Side-chain swaps in an antibody Fv against a C_GCAxxG_C_C family protein

Target, a C_GCAxxG_C_C family protein from the PVC group: MPIQKVLTAYTQERLNCAQSVLRGFQDKTGISQEAIDEARAFGGGRAYEGRCGALYAALELIKSSQAKEAMIHTFIQQAGSDKCREIRKIGKLKCIDCVRLAAEELVKLSDTNFIQ

Starting Fv: VH: EVQLVESGAEVKKPGASVKVSCKASGYTFTKYAMHWVRQAPGQRLEWMGWIHIKLGSTKYSQKFQDRVTITRDTSASTAYMELSSLRSEDTAIYYCARGYANLSSILSGRSTTAGIYWGQGTLVTVSS VL: QSALTQPASVSGSPGQSITISCTGTSSDVDDFDYISWFQQHPGKAPKLMLYDVSKRASGVSSRFSGSKSGNTASLTISGLQAEDEADYYCSSILEDMTWVFGGGTKLTVL

Predicted starting complex, target first:
Amino acid sequence: MPIQKVLTAYTQERLNCAQSVLRGFQDKTGISQEAIDEARAFGGGRAYEGRCGALYAALELIKSSQAKEAMIHTFIQQAGSDKCREIRKIGKLKCIDCVRLAAEELVKLSDTNFIQ
Amino acid sequence: EVQLVESGAEVKKPGASVKVSCKASGYTFTKYAMHWVRQAPGQRLEWMGWIHIKLGSTKYSQKFQDRVTITRDTSASTAYMELSSLRSEDTAIYYCARGYANLSSILSGRSTTAGIYWGQGTLVTVSS
Amino acid sequence: QSALTQPASVSGSPGQSITISCTGTSSDVDDFDYISWFQQHPGKAPKLMLYDVSKRASGVSSRFSGSKSGNTASLTISGLQAEDEADYYCSSILEDMTWVFGGGTKLTVL
């Protein structure tokens, strides 16, 4: 259950937004635990251009440019922005809501859309 | 072994520009960001900016944004920092420092974020 | 931007332990999860000692350890040796991958 794994990682395993998304999709994508540990560096808007960590991680799990654009659009519509600082300022979604949103959108994709 | 080798010391007059190079080896150049940091004599380290090596995008410190240009040549595995309109207060040692790997590289299992490596430093002296 | 405050100097005798503090003024606790420590000998480039508060860089002696409490990170050096005499800087990576440094601490081994 990828969504439940993502939420458990965030709420119980003390992983940040980026790590939690990677953790929940680890079985599907085969990413290593070492990569998840290293992804800690990208929390708190430390991703390229200040992007939300949950979104940043989700985008890197997706191969398709079309699916990436759809994910970004969904974040802008529901969170108000794709930037961590702006999402916090707008206040529509809390960090856990962003993590859940990323997970919900990822489970909609077929396996061929994921990195191997 | 990761190495960052910077160009040699330079002496410049006020108003001139300087371009310092930083040649990387021992790792995949496009998988890591590169930072530039300077240190005036007896003073603290001062961040100037970074470049995303693969994409070429940059971020500059507000203090330097009007005068600094950071670029790279991926075929030469070399990053560059150019500082214009030099003044005596720009006399400092200029370092390149390898930043974090991008996330796509970490996910592929070929990179780590564990190491920040520094060049040896380039002394730039600005005097009349 | 966020400031990181370090004592200007600390001193210790060979064999003793010392601690160097690094205190931020920001209430953003995430900034203190990314503290790195650098050692710089005169005329040399900085060398990474610790990252992510307490993780040692490759090849760094276990005499160097790190911790944090609230808005303060600490570098502890046990079993002081003459070669530990250097400047020590803390740093943090902030939003947009911007980088901030503390003012540095000169460690003298007496």

Antibody residues are marked HC (heavy chain) or LC (light chain), and unmarked residues are the target's. Numbering is sequential along each chain.

The site includes a largely hydrophobic patch (L22, I31, F42, Y56), the acidic E38 and E60, a stretch from R40 through R46 and Y48 to G50, and the basic R85. At the start, CDR-H3 covers the patch, CDR-H2 meets Y48, and CDR-L1 and CDR-L3 engage the arginines. All structures and binding effects here are computed, not measured.

Each design is made from the template, the best design so far, and compared with it.

1. HC T113G + LC M97G. HC T113 makes a backbone hydrogen bond to E38, and LC M97 rests against F42 and R46. Predicted binding is much weaker. No reliable pose emerges. Glycine removes side-chain bulk and may loosen both CDR3 loops.

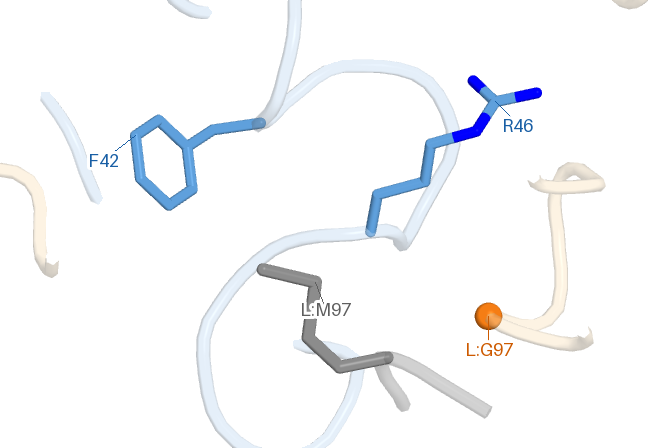
LC M97G beside F42 and R46, with the old side chain gray, the new residue orange and target residues blue. The close-ups each come from a single predicted structure, whose polar contacts are dashed; some don't hold up in repeat predictions, and the text doesn't count them.

2. HC L103V + HC S104N. HC L103 nestles among F42, Y56, A57 and E60, with a backbone hydrogen bond to Y56, while HC S104 grazes E60. The pair is predicted to be strongly deleterious. The new contacts are uncertain, but valine may be too short to fill the leucine's space.

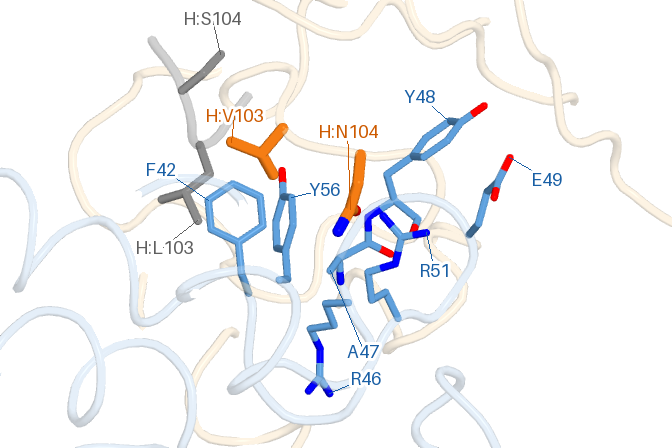
HC L103V + HC S104N laid onto the template's pose, with F42, R46, Y48 and Y56.

3. HC T112H + LC M97D. HC T112 brushes E38, and LC M97 lies against F42 and R46. The modelled interaction gets much weaker, with no dependable placement of the Fv. Burying an aspartate by F42 could be costly, though the histidine may also contribute.

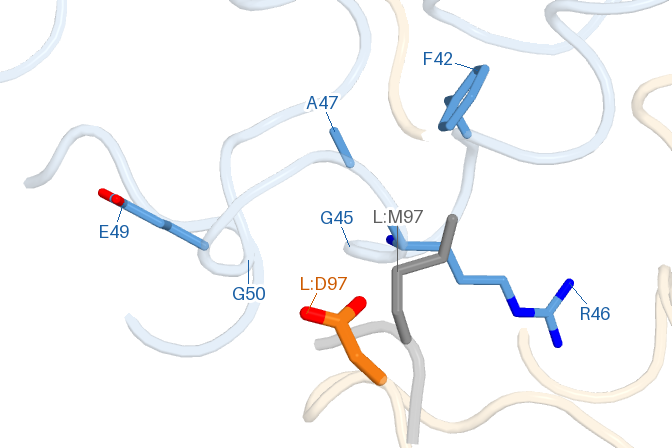
LC M97D with F42, R46 and E49.

4. HC L103W + LC Y34D. HC L103 occupies the hydrophobic patch. LC Y34 lies across R40, A41 and R46 and hydrogen-bonds to the R40 backbone. Predicted binding is far weaker, and the pose is unresolved. Tryptophan may crowd the patch, while aspartate cannot replace a ring's broad surface.

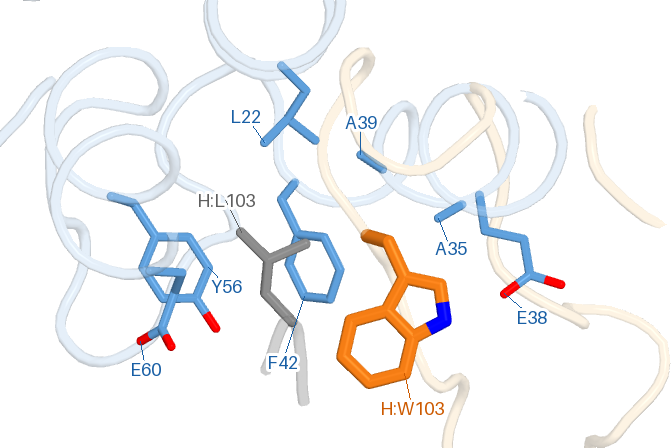
HC L103W overlaid on the template's pose, among L22, F42, Y56 and E60.

5. HC L103W + LC D52Q. HC L103 sits against F42 and Y56, whereas LC D52 has no lasting target contact. This combination is predicted to be highly deleterious. No trustworthy pose results, but the oversized tryptophan is the likelier cause, since it alters a direct contact.

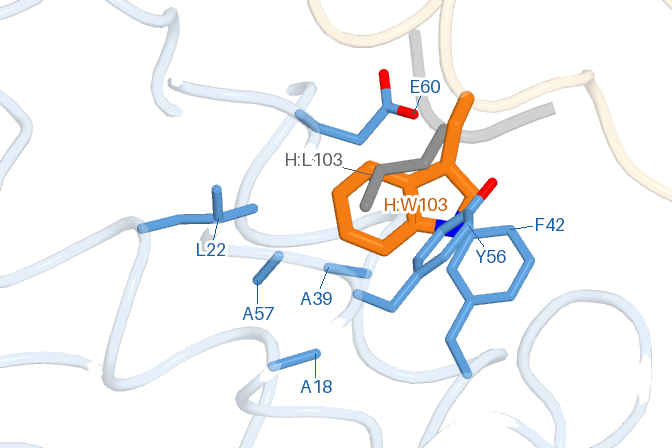
HC L103W with F42, Y56, A57 and E60.

6. LC D30L + LC L94N. Both original residues only skim R46. The modelled interaction becomes far weaker, leaving no clear pose. Such light contacts do not explain the loss, so these residues may instead support the shape of their loops.

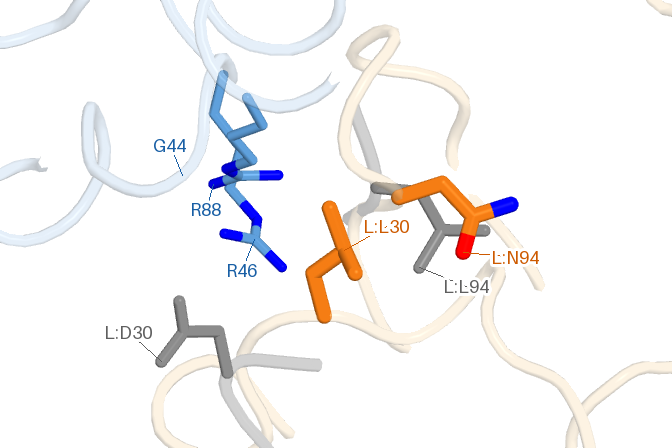
LC D30L + LC L94N laid onto the template's pose, with G44, R46 and R88.

7. HC L55I + LC D30T. HC L55 makes no consistent contact, and LC D30 just reaches R46. Predicted binding is much weaker, and the geometry is uncertain. As in design 6, an acid near R46 is lost, which hints that it matters, although neither design isolates it.

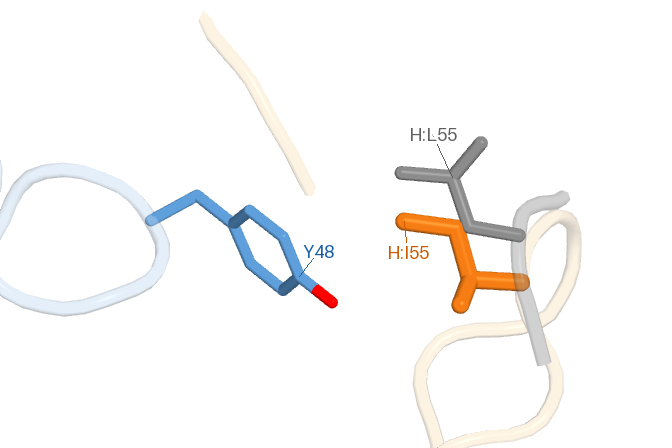
HC L55I with Y48.

8. HC L55D + HC L107V. HC L55 has no stable partner, while HC L107 touches L22, I31, E60 and I115. The swaps are predicted to be deleterious. HC V107 reaches only L22, and HC D55 sits near the like-charged E49. LC M97 leaves F42 and R46 as LC D96 gains E49. Reduced packing and charge repulsion are both plausible causes.

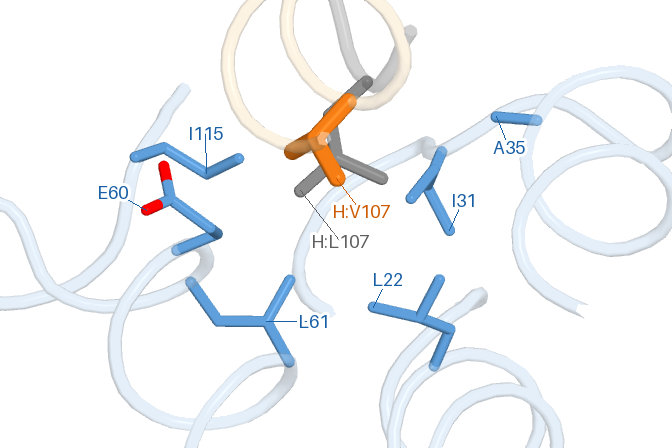
HC L107V with L22, I31, E60 and I115.

9. HC T112S + LC F32L. HC T112 has marginal contact with E38, and LC F32 has no persistent contact. Predicted binding is stronger, and this design becomes the template. HC S112 hydrogen-bonds to E38, LC L32 stays unengaged, and LC D31 loses its salt bridge to R46. The smaller serine may orient its hydroxyl more easily, but either swap could supply the gain.

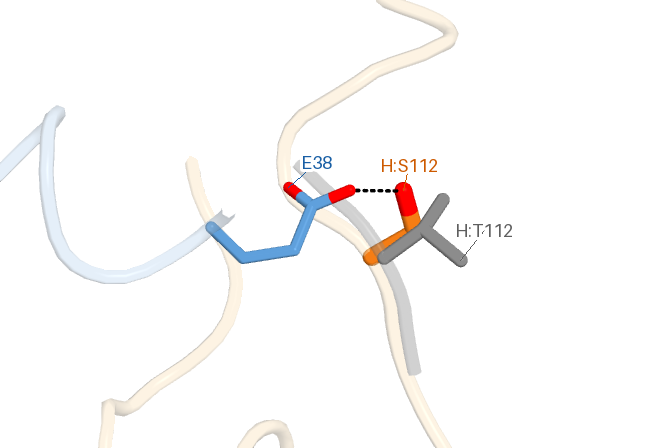
HC T112S beside E38.

10. HC S104D + LC Y34Q. HC S104 lightly touches E60, and LC Y34 covers R40, A41 and R46. The modelled interaction gets far weaker, without a credible pose. Losing the ring probably costs packing, and the aspartate's share cannot be separated.

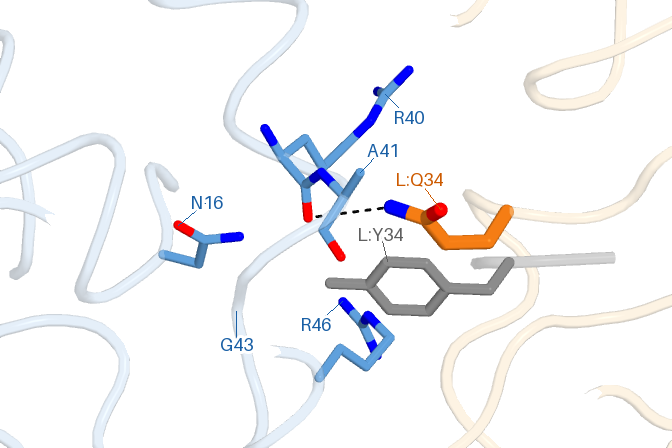
LC Y34Q with R40, A41 and R46.

11. LC Y34D + LC M97L. LC Y34 contacts R40, A41 and R46, and in this template LC M97 meets F42, R46 and Y48. Together the swaps are predicted to be severely deleterious. New contacts cannot be assigned. LC Y34D, shared with design 4, is the main suspect, though branched leucine may also fit poorly.

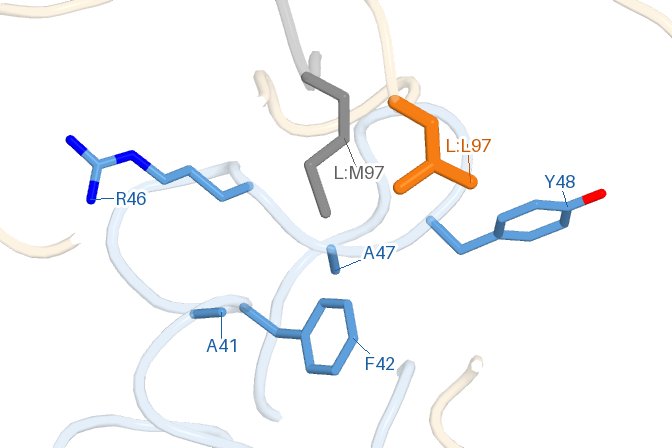
LC M97L with F42, R46 and Y48.

12. HC A33T + LC Y34P. HC A33 touches Y48, and LC Y34 spans R40, A41 and R46. Predicted binding is much weaker. HC T33 loses Y48, LC P34 keeps only R46, and LC M97 lets go of F42 and Y48. HC L55 gains Y48 and LC D52 pairs with R40, but these apparently cannot offset the lost packing and tyrosine hydrogen bond.

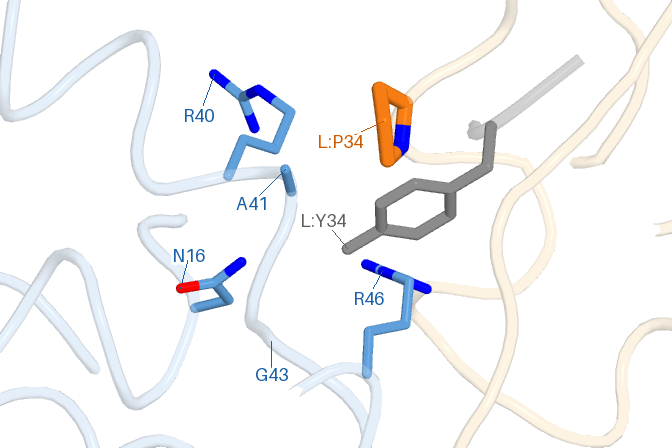
LC Y34P with R40, A41 and R46.

13. HC K31D + HC S104E. HC K31 has no regular contact, and HC S104 grazes E60. The pair is predicted to be beneficial and is carried into the template. HC D31 remains unengaged, and HC E104 lies near the like-charged E60. HC L55 gains Y48, HC A33 loses it, and LC M97 loses F42 and Y48. These contacts do not explain the improvement.

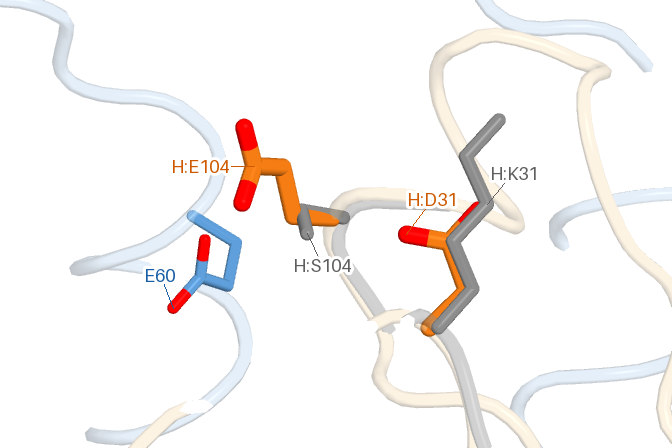
HC K31D + HC S104E with E60.

14. HC T113G + LC M97H. HC T113 now hydrogen-bonds to E38 through backbone and side chain, and LC M97 touches R46 and A47. The modelled interaction gets weaker. HC G113 keeps only the backbone bond. LC H97 meets A41 and F42 and hydrogen-bonds to Y48 and the R46 backbone. Among other shifts, HC L103 loses its bond to Y56 and HC I106 leaves F42, so a looser CDR-H3 may outweigh the histidine's contacts.

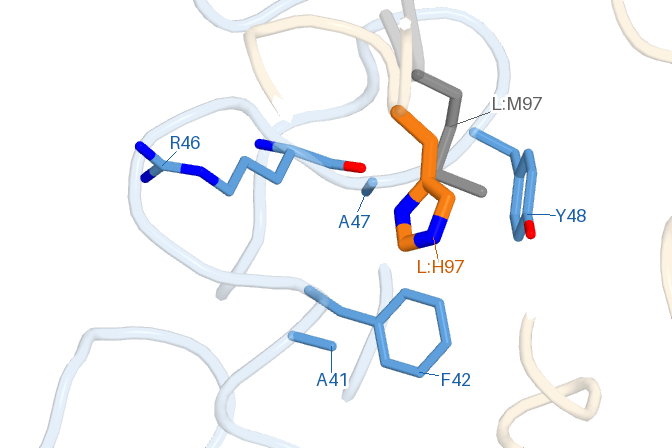
LC M97H with A41, F42, R46 and Y48.

15. HC I106K + LC Y34F. HC I106 lies against A35, E38 and F42, and LC Y34 combines ring packing with a hydrogen bond to the R40 backbone. Predicted binding is weaker. HC K106 forms a salt bridge with E38 but gives up F42. LC F34 keeps the packing without the hydrogen bond, and HC L103 loses A57 and its bond to Y56. The missing hydroxyl, disturbed hydrophobic packing or both may be responsible.

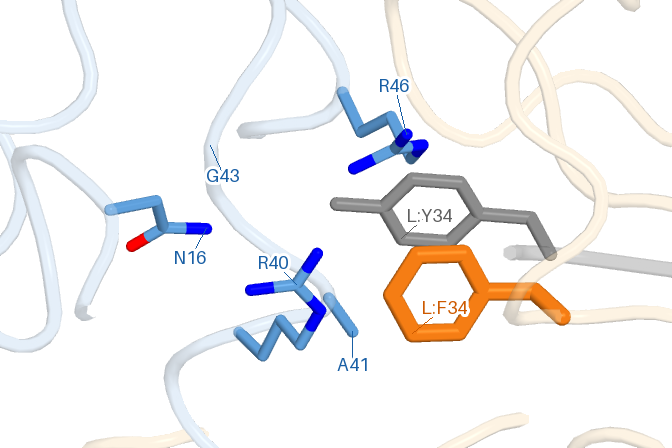
LC Y34F with R40, A41 and R46.

16. LC E95T + LC D96H. LC E95 touches G45 and forms salt bridges with R85 and R88. LC D96 rests on E49 and G50 and hydrogen-bonds to the G45 and G50 backbones. This design is predicted to be deleterious. LC T95 retains only G45, and LC H96 loses the G50 bond. The lost polar contacts probably matter more than the return of LC M97 to F42 and Y48.

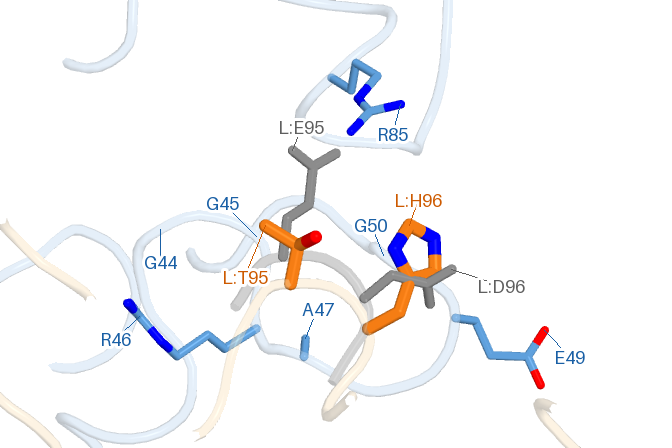
LC E95T + LC D96H with G45, E49, G50 and R85.

The best overall is design 13, which carries HC K31D + HC S104E + HC T112S + LC F32L. Its predicted binding is much stronger than that of the starting Fv, and its interface is modelled with confidence.

Final Fv: VH: EVQLVESGAEVKKPGASVKVSCKASGYTFTDYAMHWVRQAPGQRLEWMGWIHIKLGSTKYSQKFQDRVTITRDTSASTAYMELSSLRSEDTAIYYCARGYANLESILSGRSSTAGIYWGQGTLVTVSS VL: QSALTQPASVSGSPGQSITISCTGTSSDVDDLDYISWFQQHPGKAPKLMLYDVSKRASGVSSRFSGSKSGNTASLTISGLQAEDEADYYCSSILEDMTWVFGGGTKLTVL

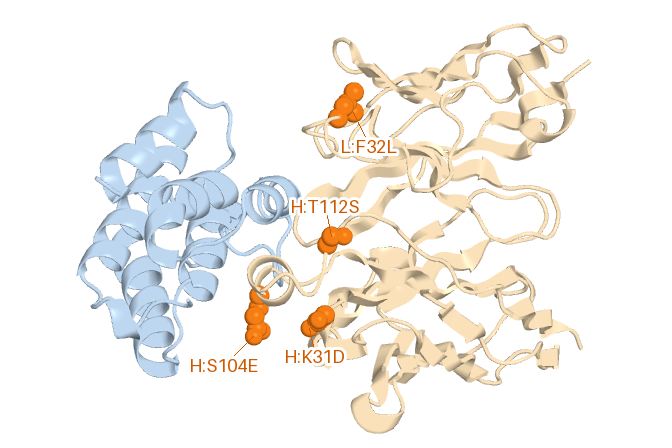
The final complex, with the target pale blue, the Fv pale orange and side chains that differ from the start as orange spheres.

Against this target, the predictions favor medium-sized aliphatic side chains on the hydrophobic patch: HC L103, HC I106 and HC L107. Nearby, they favor small hydroxyl residues, HC S112 and HC T113, facing E38. HC W50 and HC H52 hold Y48, and HC Y100 meets A41, though no design tests these positions.

On the light chain, they favor LC Y34, whose ring covers R40, A41 and R46 while its hydroxyl reaches the target backbone, and the flexible, nonpolar LC M97 beside R46. Acids complete the modelled interface: LC D31 and LC D33 pair with R40, LC E95 with R85 and R88, and LC D96 with the G50 backbone.

The predictions argue against resizing HC L103, shortening HC L107, putting a charge at HC I106 or glycine at HC T113, replacing LC Y34 or LC M97, and removing the acids LC D30, LC E95 and LC D96. Every swap is tested alongside another, so each single-position preference remains an inference.